# Nanobody mutations against a bacterial DUF4397 domain-containing protein

Target, a bacterial DUF4397 domain-containing protein: MSNAASQFAFQPLGPTAYFVANAAPPTPLQVIVNEITQGYGQYRIVNNSQYTVFLGVGATATQATARAAVIVAGTAQNTIVLVPGAVEILRLSNNAFFTGLASSPADVYITPGQGL

Starting nanobody, numbered sequentially along its chain: QVQLVESGGGLVQAGGSLRLACIASGRTSSIKVMAWFRQAPGKEREFVAAILWASGRTYYGESVKGRFTISRDNAKNTVYLQMNRLKPEDTAVYFCAAAEKFILDLSDPSKWDFWGQGTQVTVSS

The two are predicted to dock like this:
Amino acid sequence: MSNAASQFAFQPLGPTAYFVANAAPPTPLQVIVNEITQGYGQYRIVNNSQYTVFLGVGATATQATARAAVIVAGTAQNTIVLVPGAVEILRLSNNAFFTGLASSPADVYITPGQGL
Amino acid sequence: QVQLVESGGGLVQAGGSLRLACIASGRTSSIKVMAWFRQAPGKEREFVAAILWASGRTYYGESVKGRFTISRDNAKNTVYLQMNRLKPEDTAVYFCAAAEKFILDLSDPSKWDFWGQGTQVTVSS
Repeated sequence: MSNAASQFAFQPLGPTAYFVANAAPPTPLQVIVNEITQGYGQYRIVNNSQYTVFLGVGATATQATARAAVIVAGTAQNTIVLVPGAVEILRLSNNAFFTGLASSPADVYITPGQGL
Repeated sequence: QVQLVESGGGLVQAGGSLRLACIASGRTSSIKVMAWFRQAPGKEREFVAAILWASGRTYYGESVKGRFTISRDNAKNTVYLQMNRLKPEDTAVYFCAAAEKFILDLSDPSKWDFWGQGTQVTVSS
């Protein structure tokens, strides 16, 4: 879906990576945007499941695991919530690690890119 | 299909400690998260602590952080709440809760599937 004329569309820059979010977050997956020139990359993230994914993203595997978490009201949390079928394009660390918490196995696809 | 039974409540002086236990029975393999809530007279149920069943990750309400510790004994299907440095403000009925799916906001009592009957904790001045 295109934005206003002053913005560019997302351009995929590498193969789609894949992991399964689960009741214990799996070992974090690192997804690298081809060139490290700015410290941030863009990632198209798809929750291809019928379950909510509490996505953990970090500059390290330990950080990503810690962020694959639920929330408590009044407490700051760094989880990214992906509803079933969510498609999100996020600007994250260009060497980002990904994992996820879900009540049942939930397929998550991540395409590195740029342009937004 | 899941039953929760709390124990360990009682009367304790301020500054003291108490350990609550919650034993889960029935279809316990379906449980994803367990928690403690409390309710003082005239107040709404307040989130105290939770533990994710598979990972063991813990979460605490702000008012108890640093004083209370939630833990789990996998072999006994039991969740504990260790309450240290108790204050009169901790006086409440403490409830064990469980859910079969992760809850986005653990503090929302309406999202929990199973509840125990509660155990009274009274902290005297």

Nothing here comes from a binding measurement: all structures and effects are predicted.

## CDR3 and CDR2 at the target's Ala73 and Leu101

The first variant carries Asp105→Asn in CDR3, and in silico its affinity declines relative to the running best, here the starting nanobody. Asp105 rests against the target's Ala73 and hydrogen-bonds to its backbone, whereas the variant cannot be placed reliably on the target. Asparagine is similar in size but neutral, which suggests that the charged carboxylate is the better partner for this backbone.

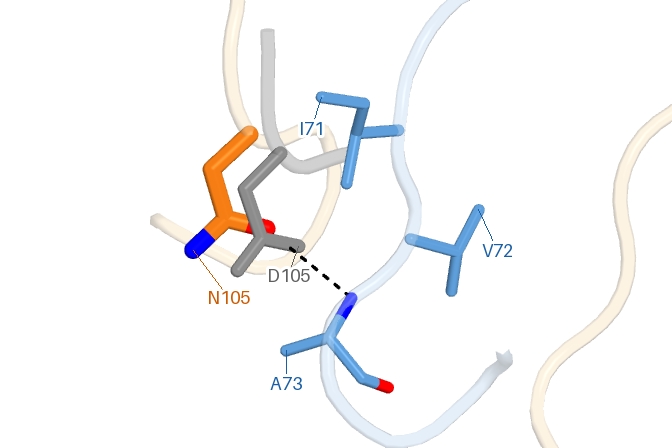
Asp105→Asn beside the target's Ile71, Val72 and Ala73, with the old side chain in gray, the new one in orange and target residues in blue. Only one of the repeated predictions is pictured each time, with dashes for its possible hydrogen bonds; only those that persist from model to model count as bonds in the text.

The Asp105→Arg variant's affinity is estimated to be far lower than that of the running best. Its binding mode is also uncertain. Arginine is longer, reverses the charge and donates hydrogen bonds where aspartate accepts them, so it probably cannot reproduce the link to the target's Ala73.

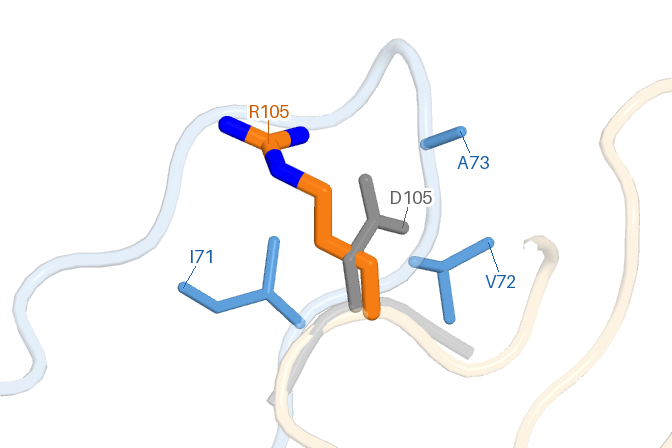
Asp105→Arg near the target's Ile71, Val72 and Ala73.

In CDR2, the Leu52→Ile variant is predicted to bind much worse. Leu52 makes a hydrophobic contact with Leu101 on a target strand, and no dependable complex emerges with isoleucine. The two side chains are isomers, so shape is the likely issue: isoleucine branches at the β-carbon, next to the backbone.

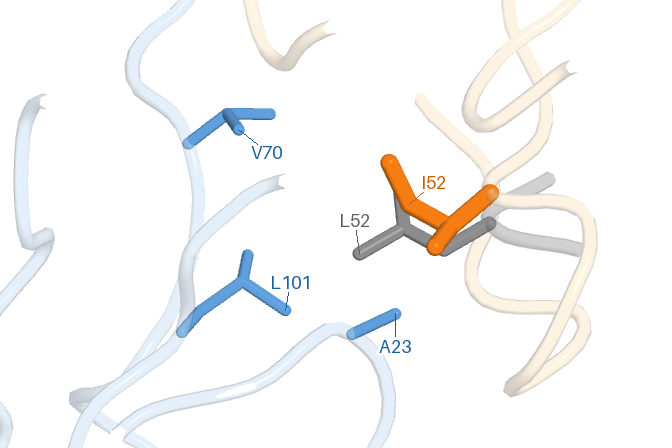
Leu52→Ile with the target's Ala23, Val70 and Leu101.

According to the prediction, the Phe102→Met variant binds far worse than the running best. Phe102, in CDR3, nestles among the target's Ala23, Phe54, Leu101, Ala102 and Ser103, and its backbone hydrogen-bonds to Ser103. With methionine, the model settles on no clear arrangement. A flexible chain probably fills this largely nonpolar site less well than a flat, rigid ring.

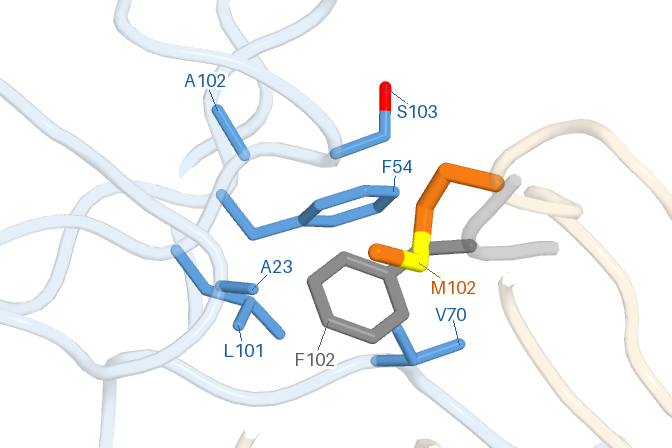
Phe102→Met among the target's Ala23, Phe54, Val70, Leu101, Ala102 and Ser103.

## CDR1 and CDR2 along the target's loops and helix

With Ser55→Thr in CDR2, computed affinity improves over the running best. Serine only grazes the target's Ala23, while threonine sits against Ala24, plausibly helped by its extra methyl group. The gain comes even though the binder's Lys32 loses its hydrogen bond to the target's Ser103 and the binder's Leu104 loses its packing against the target's Ile71. Thr55 is carried forward.

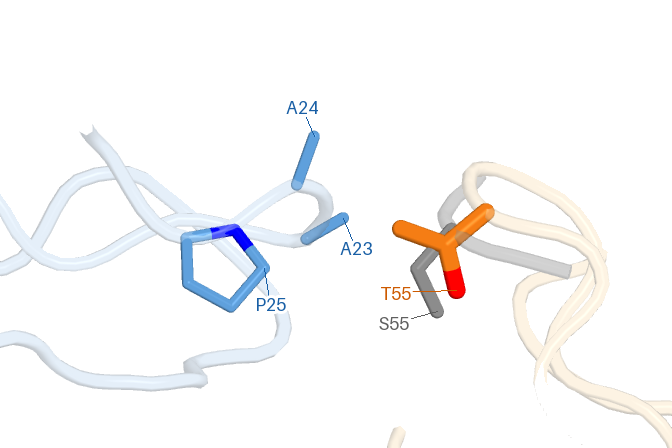
Ser55→Thr beside the target's Ala23, Ala24 and Pro25.

For Lys32→Tyr in CDR1, estimated affinity is far below that of the running best. Lys32 now only brushes the target's Ser103, yet the tyrosine variant has no trustworthy placement. So light a contact does not explain the loss, though a bulky ring may be hard to accommodate here.

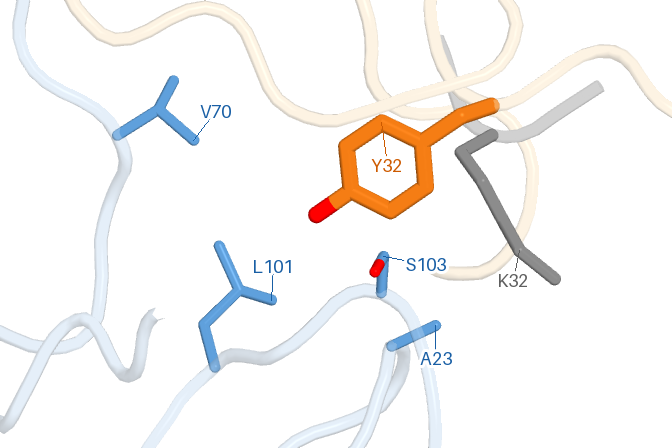
Lys32→Tyr with the target's Ala23, Val70, Leu101 and Ser103.

The Arg57→Lys variant, in CDR2, is expected to bind worse. Both side chains hydrogen-bond to the backbone of Ala66 in a target helix, so the contacts offer no clear cause. Positive charge alone seems insufficient, and arginine's broad guanidinium group may suit backbone carbonyls better than lysine's amine.

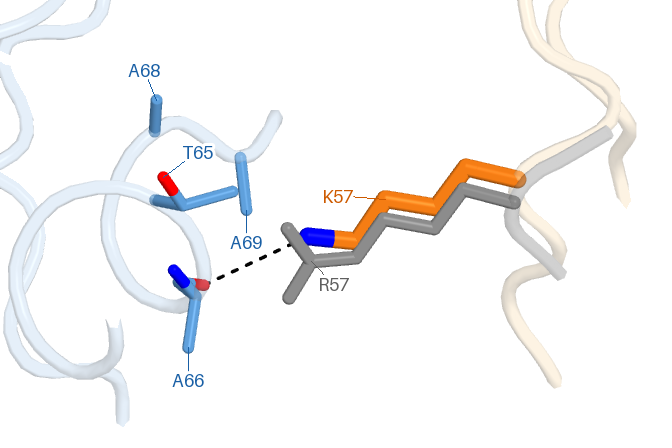
Arg57→Lys near the target's Thr65, Ala66, Ala68 and Ala69.

The prediction has the Lys32→Arg variant binding worse than the running best. Where lysine hardly reaches the target's Ser103, arginine lies against it and hydrogen-bonds to its backbone. The decline is unexplained, and it shows that added contacts need not raise predicted affinity.

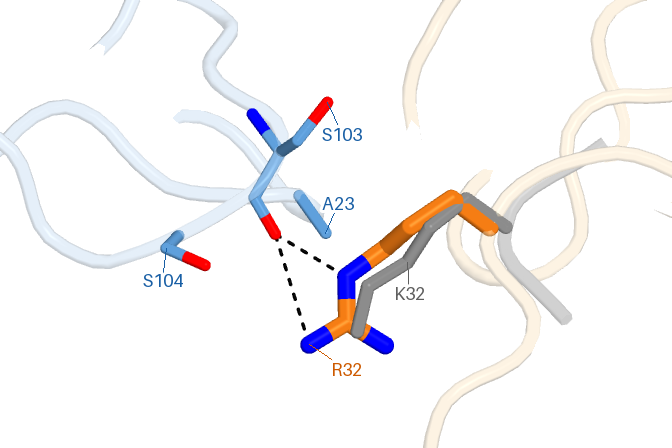
Lys32→Arg beside the target's Ala23, Ser103 and Ser104.

In silico, the Thr55→Gly variant's affinity falls sharply relative to the running best. Glycine has no side chain to replace threonine's contact with the target's Ala24, and the complex becomes uncertain. Lost packing and a more flexible CDR2 may both contribute.

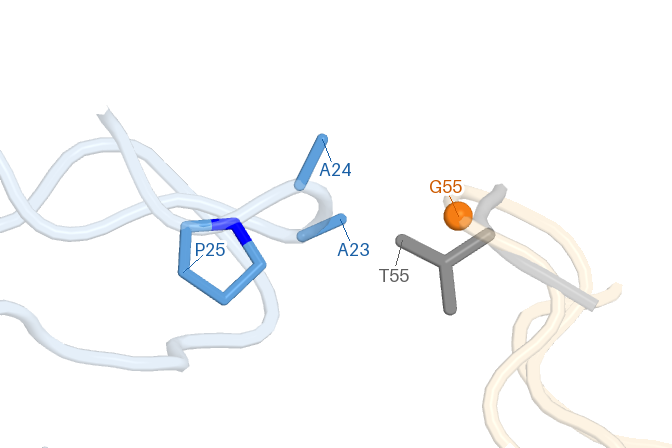
Thr55→Gly next to the target's Ala23, Ala24 and Pro25.

The Leu52→Val variant's affinity is estimated to be much lower than that of the running best. No convincing binding mode is found. Valine is β-branched like isoleucine and smaller still, which supports the inference that leucine's shape is needed to meet the target's Leu101.

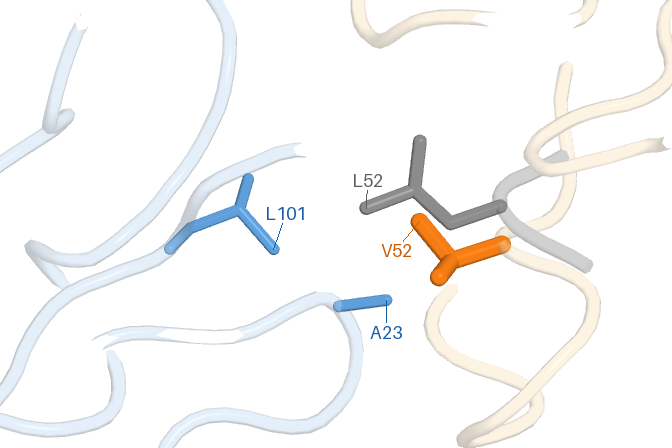
Leu52→Val with the target's Ala23 and Leu101.

## CDR3 and CDR2 around the target's Phe54, Ala23 and helix

The Leu104→Ile variant, in CDR3, is predicted to bind better. Leucine touches the target's Phe54 and Val81, whereas isoleucine touches Thr52 and Phe54, and both keep a backbone-to-backbone hydrogen bond with Ile71. The binder's Arg57 also gains a hydrogen bond to the target's Ala68 backbone and a contact with Ala69. β-branching favors an extended backbone, so isoleucine may steady the pairing with Ile71. Ile104 joins Thr55 in the running best.

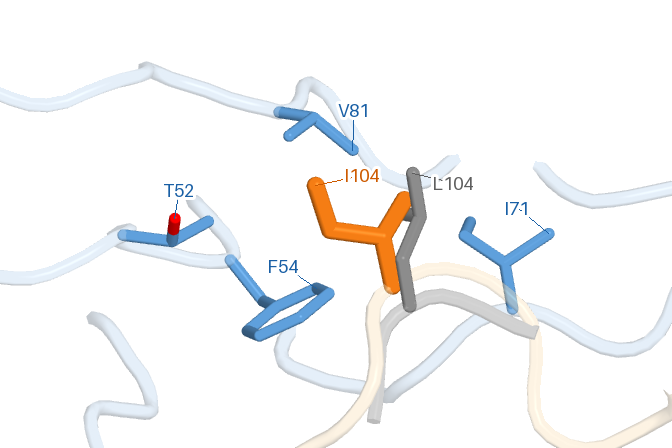
Leu104→Ile among the target's Thr52, Phe54, Ile71 and Val81.

According to the prediction, the Ala54→Phe variant, in the binder's CDR2, binds worse than the running best. The ring contacts only the target's Ala23, just as alanine does, while the binder's Lys32 gains packing against the target's Ser103. These contacts do not account for the decline, but the added bulk finds no new partner.

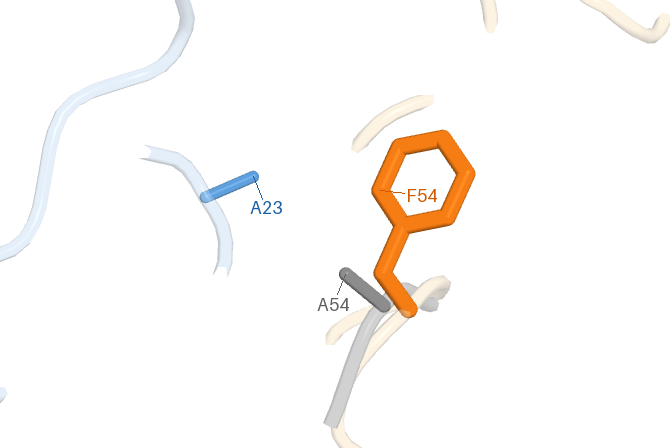
The binder's Ala54→Phe beside the target's Ala23.

With Arg57→His, computed affinity drops steeply from the running best. At this stage Arg57 hydrogen-bonds to the backbones of the target's Thr65, Ala66 and Ala68 and leans on Ala69. The histidine variant cannot be positioned with confidence. Its short, mostly neutral side chain probably cannot span the same backbone groups.

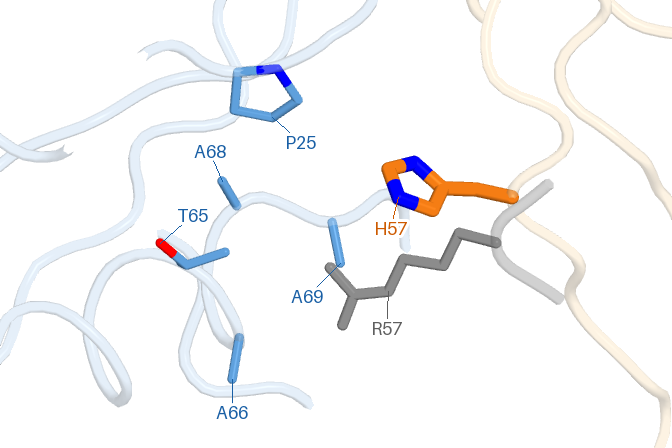
Arg57→His near the target's Pro25, Thr65, Ala66, Ala68 and Ala69.

The Arg57→Tyr variant's estimated affinity is far lower than that of the running best. Again the geometry of the complex is unresolved. Tyrosine is longer than histidine, but a rigid ring with one hydroxyl seems a poor substitute for a flexible side chain with several hydrogen-bond donors.

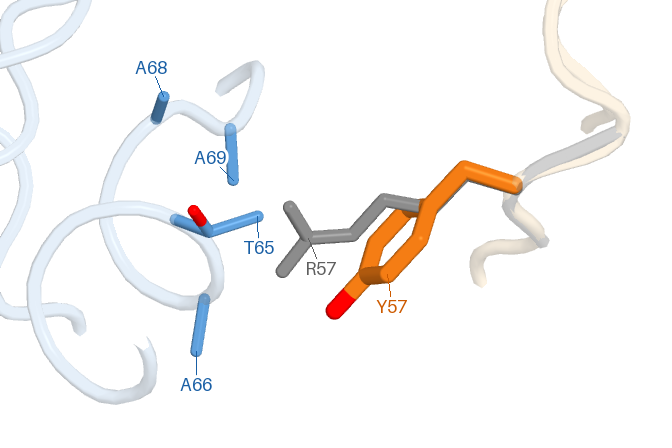
Arg57→Tyr, laid onto the earlier design's pose, with the target's Thr65, Ala66, Ala68 and Ala69.

## CDR3 and CDR2 along the target's Thr65 to Ala73

The Asp105→Thr variant is expected to bind worse. Threonine still touches the target's Ala73 but lacks aspartate's hydrogen bond, and the binder's Phe47 and Leu106 both lose contact with the target's Val72. Together with the asparagine and arginine variants, this suggests that the carboxylate helps hold CDR3 against this loop.

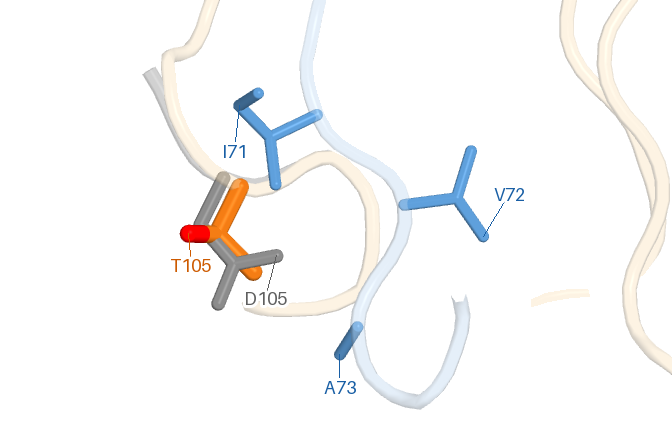
Asp105→Thr beside the target's Ile71, Val72 and Ala73.

The prediction has the Leu106→Val variant binding far better than the running best. Leucine, in CDR3, contacts the target's Val70 and Val72. Valine keeps only the Val70 contact, along with the backbone-to-backbone hydrogen bond to Ile71. Fewer contacts cannot by themselves explain the gain, but a compact, β-branched residue may favor the backbone pairing, as proposed for position 104. Val106 is carried forward.

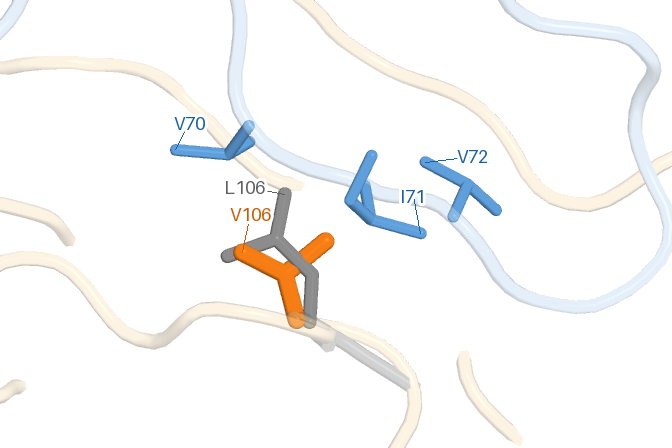
Leu106→Val against the target's Val70, Ile71 and Val72.

In silico, the Arg57→Leu variant's affinity declines relative to the running best. Arginine hydrogen-bonds to the backbones of the target's Thr65, Ala66 and Ala68 and now rests on Ala66. Leucine makes no lasting contact with the target, and the binder's Ala54 loses touch with the target's Ala23. A nonpolar side chain cannot supply those hydrogen bonds, which probably contributes to the loss.

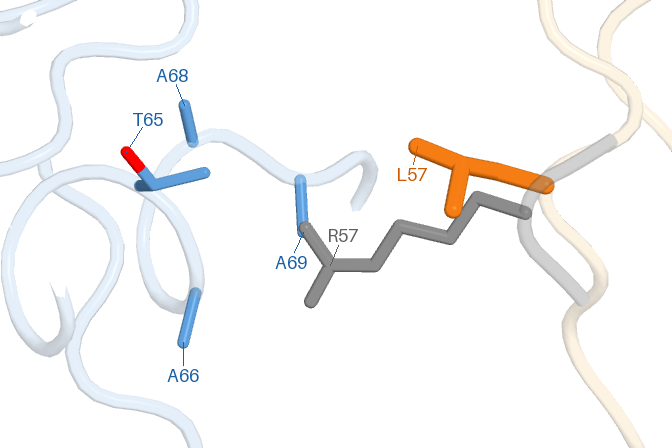
Arg57→Leu near the target's Thr65, Ala66, Ala68 and Ala69.

## The complete interface

The best design combines Ser55→Thr, Leu104→Ile and Leu106→Val. It is predicted to bind far better than the starting nanobody, and its interface is modelled with confidence.

Its sequence is: QVQLVESGGGLVQAGGSLRLACIASGRTSSIKVMAWFRQAPGKEREFVAAILWATGRTYYGESVKGRFTISRDNAKNTVYLQMNRLKPEDTAVYFCAAAEKFIIDVSDPSKWDFWGQGTQVTVSS

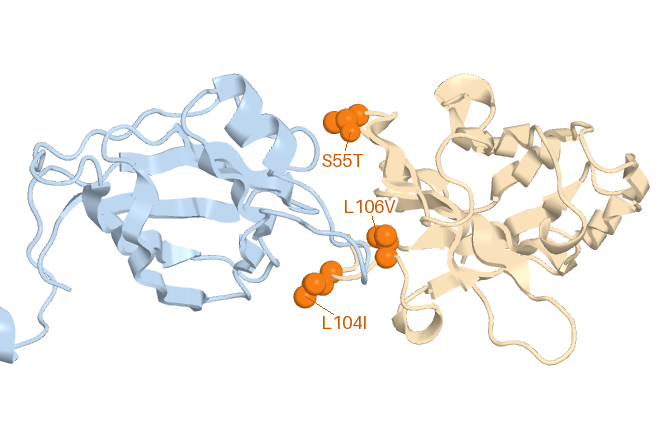
The final complex, with the target in pale blue, the binder in pale orange and the side chains that differ from the start as orange spheres.

## What the target wants from a binder

The predictions favor a binder that packs against the target's nonpolar side chains and hydrogen-bonds to its exposed backbone. CDR3 carries much of this interface. At binder position 102, phenylalanine is favored for the site around the target's Phe54 and Leu101. The β-branched Ile104 and Val106 are preferred to leucine where the binder pairs with the backbone of the target's Ile71. Between them, Asp105 bonds to the target's Ala73 and outperforms the neutral and positive replacements tried.

In CDR2, the predictions favor leucine at 52, a small alanine at 54, threonine at 55 and arginine at 57, which reaches the backbone of the target's helix and the adjoining loop. In CDR1, Lys32 is preferred and bonds to the target's Ser103 in the final model. The binder's Tyr59 lies along the target's Ala69, Val70 and Val72 and bonds to the Val70 backbone, while framework residues Phe47 and Glu62 touch the target's Val72 and Thr75, respectively. These three binder positions are not varied, so their preferences are unknown.

The predictions argue against aromatic rings at binder positions 32, 54 and 57, β-branching at 52, glycine at 55, methionine at 102, and giving up the carboxylate at 105. They also disfavor swapping lysine and arginine at 32 or 57, even though the charge is unchanged.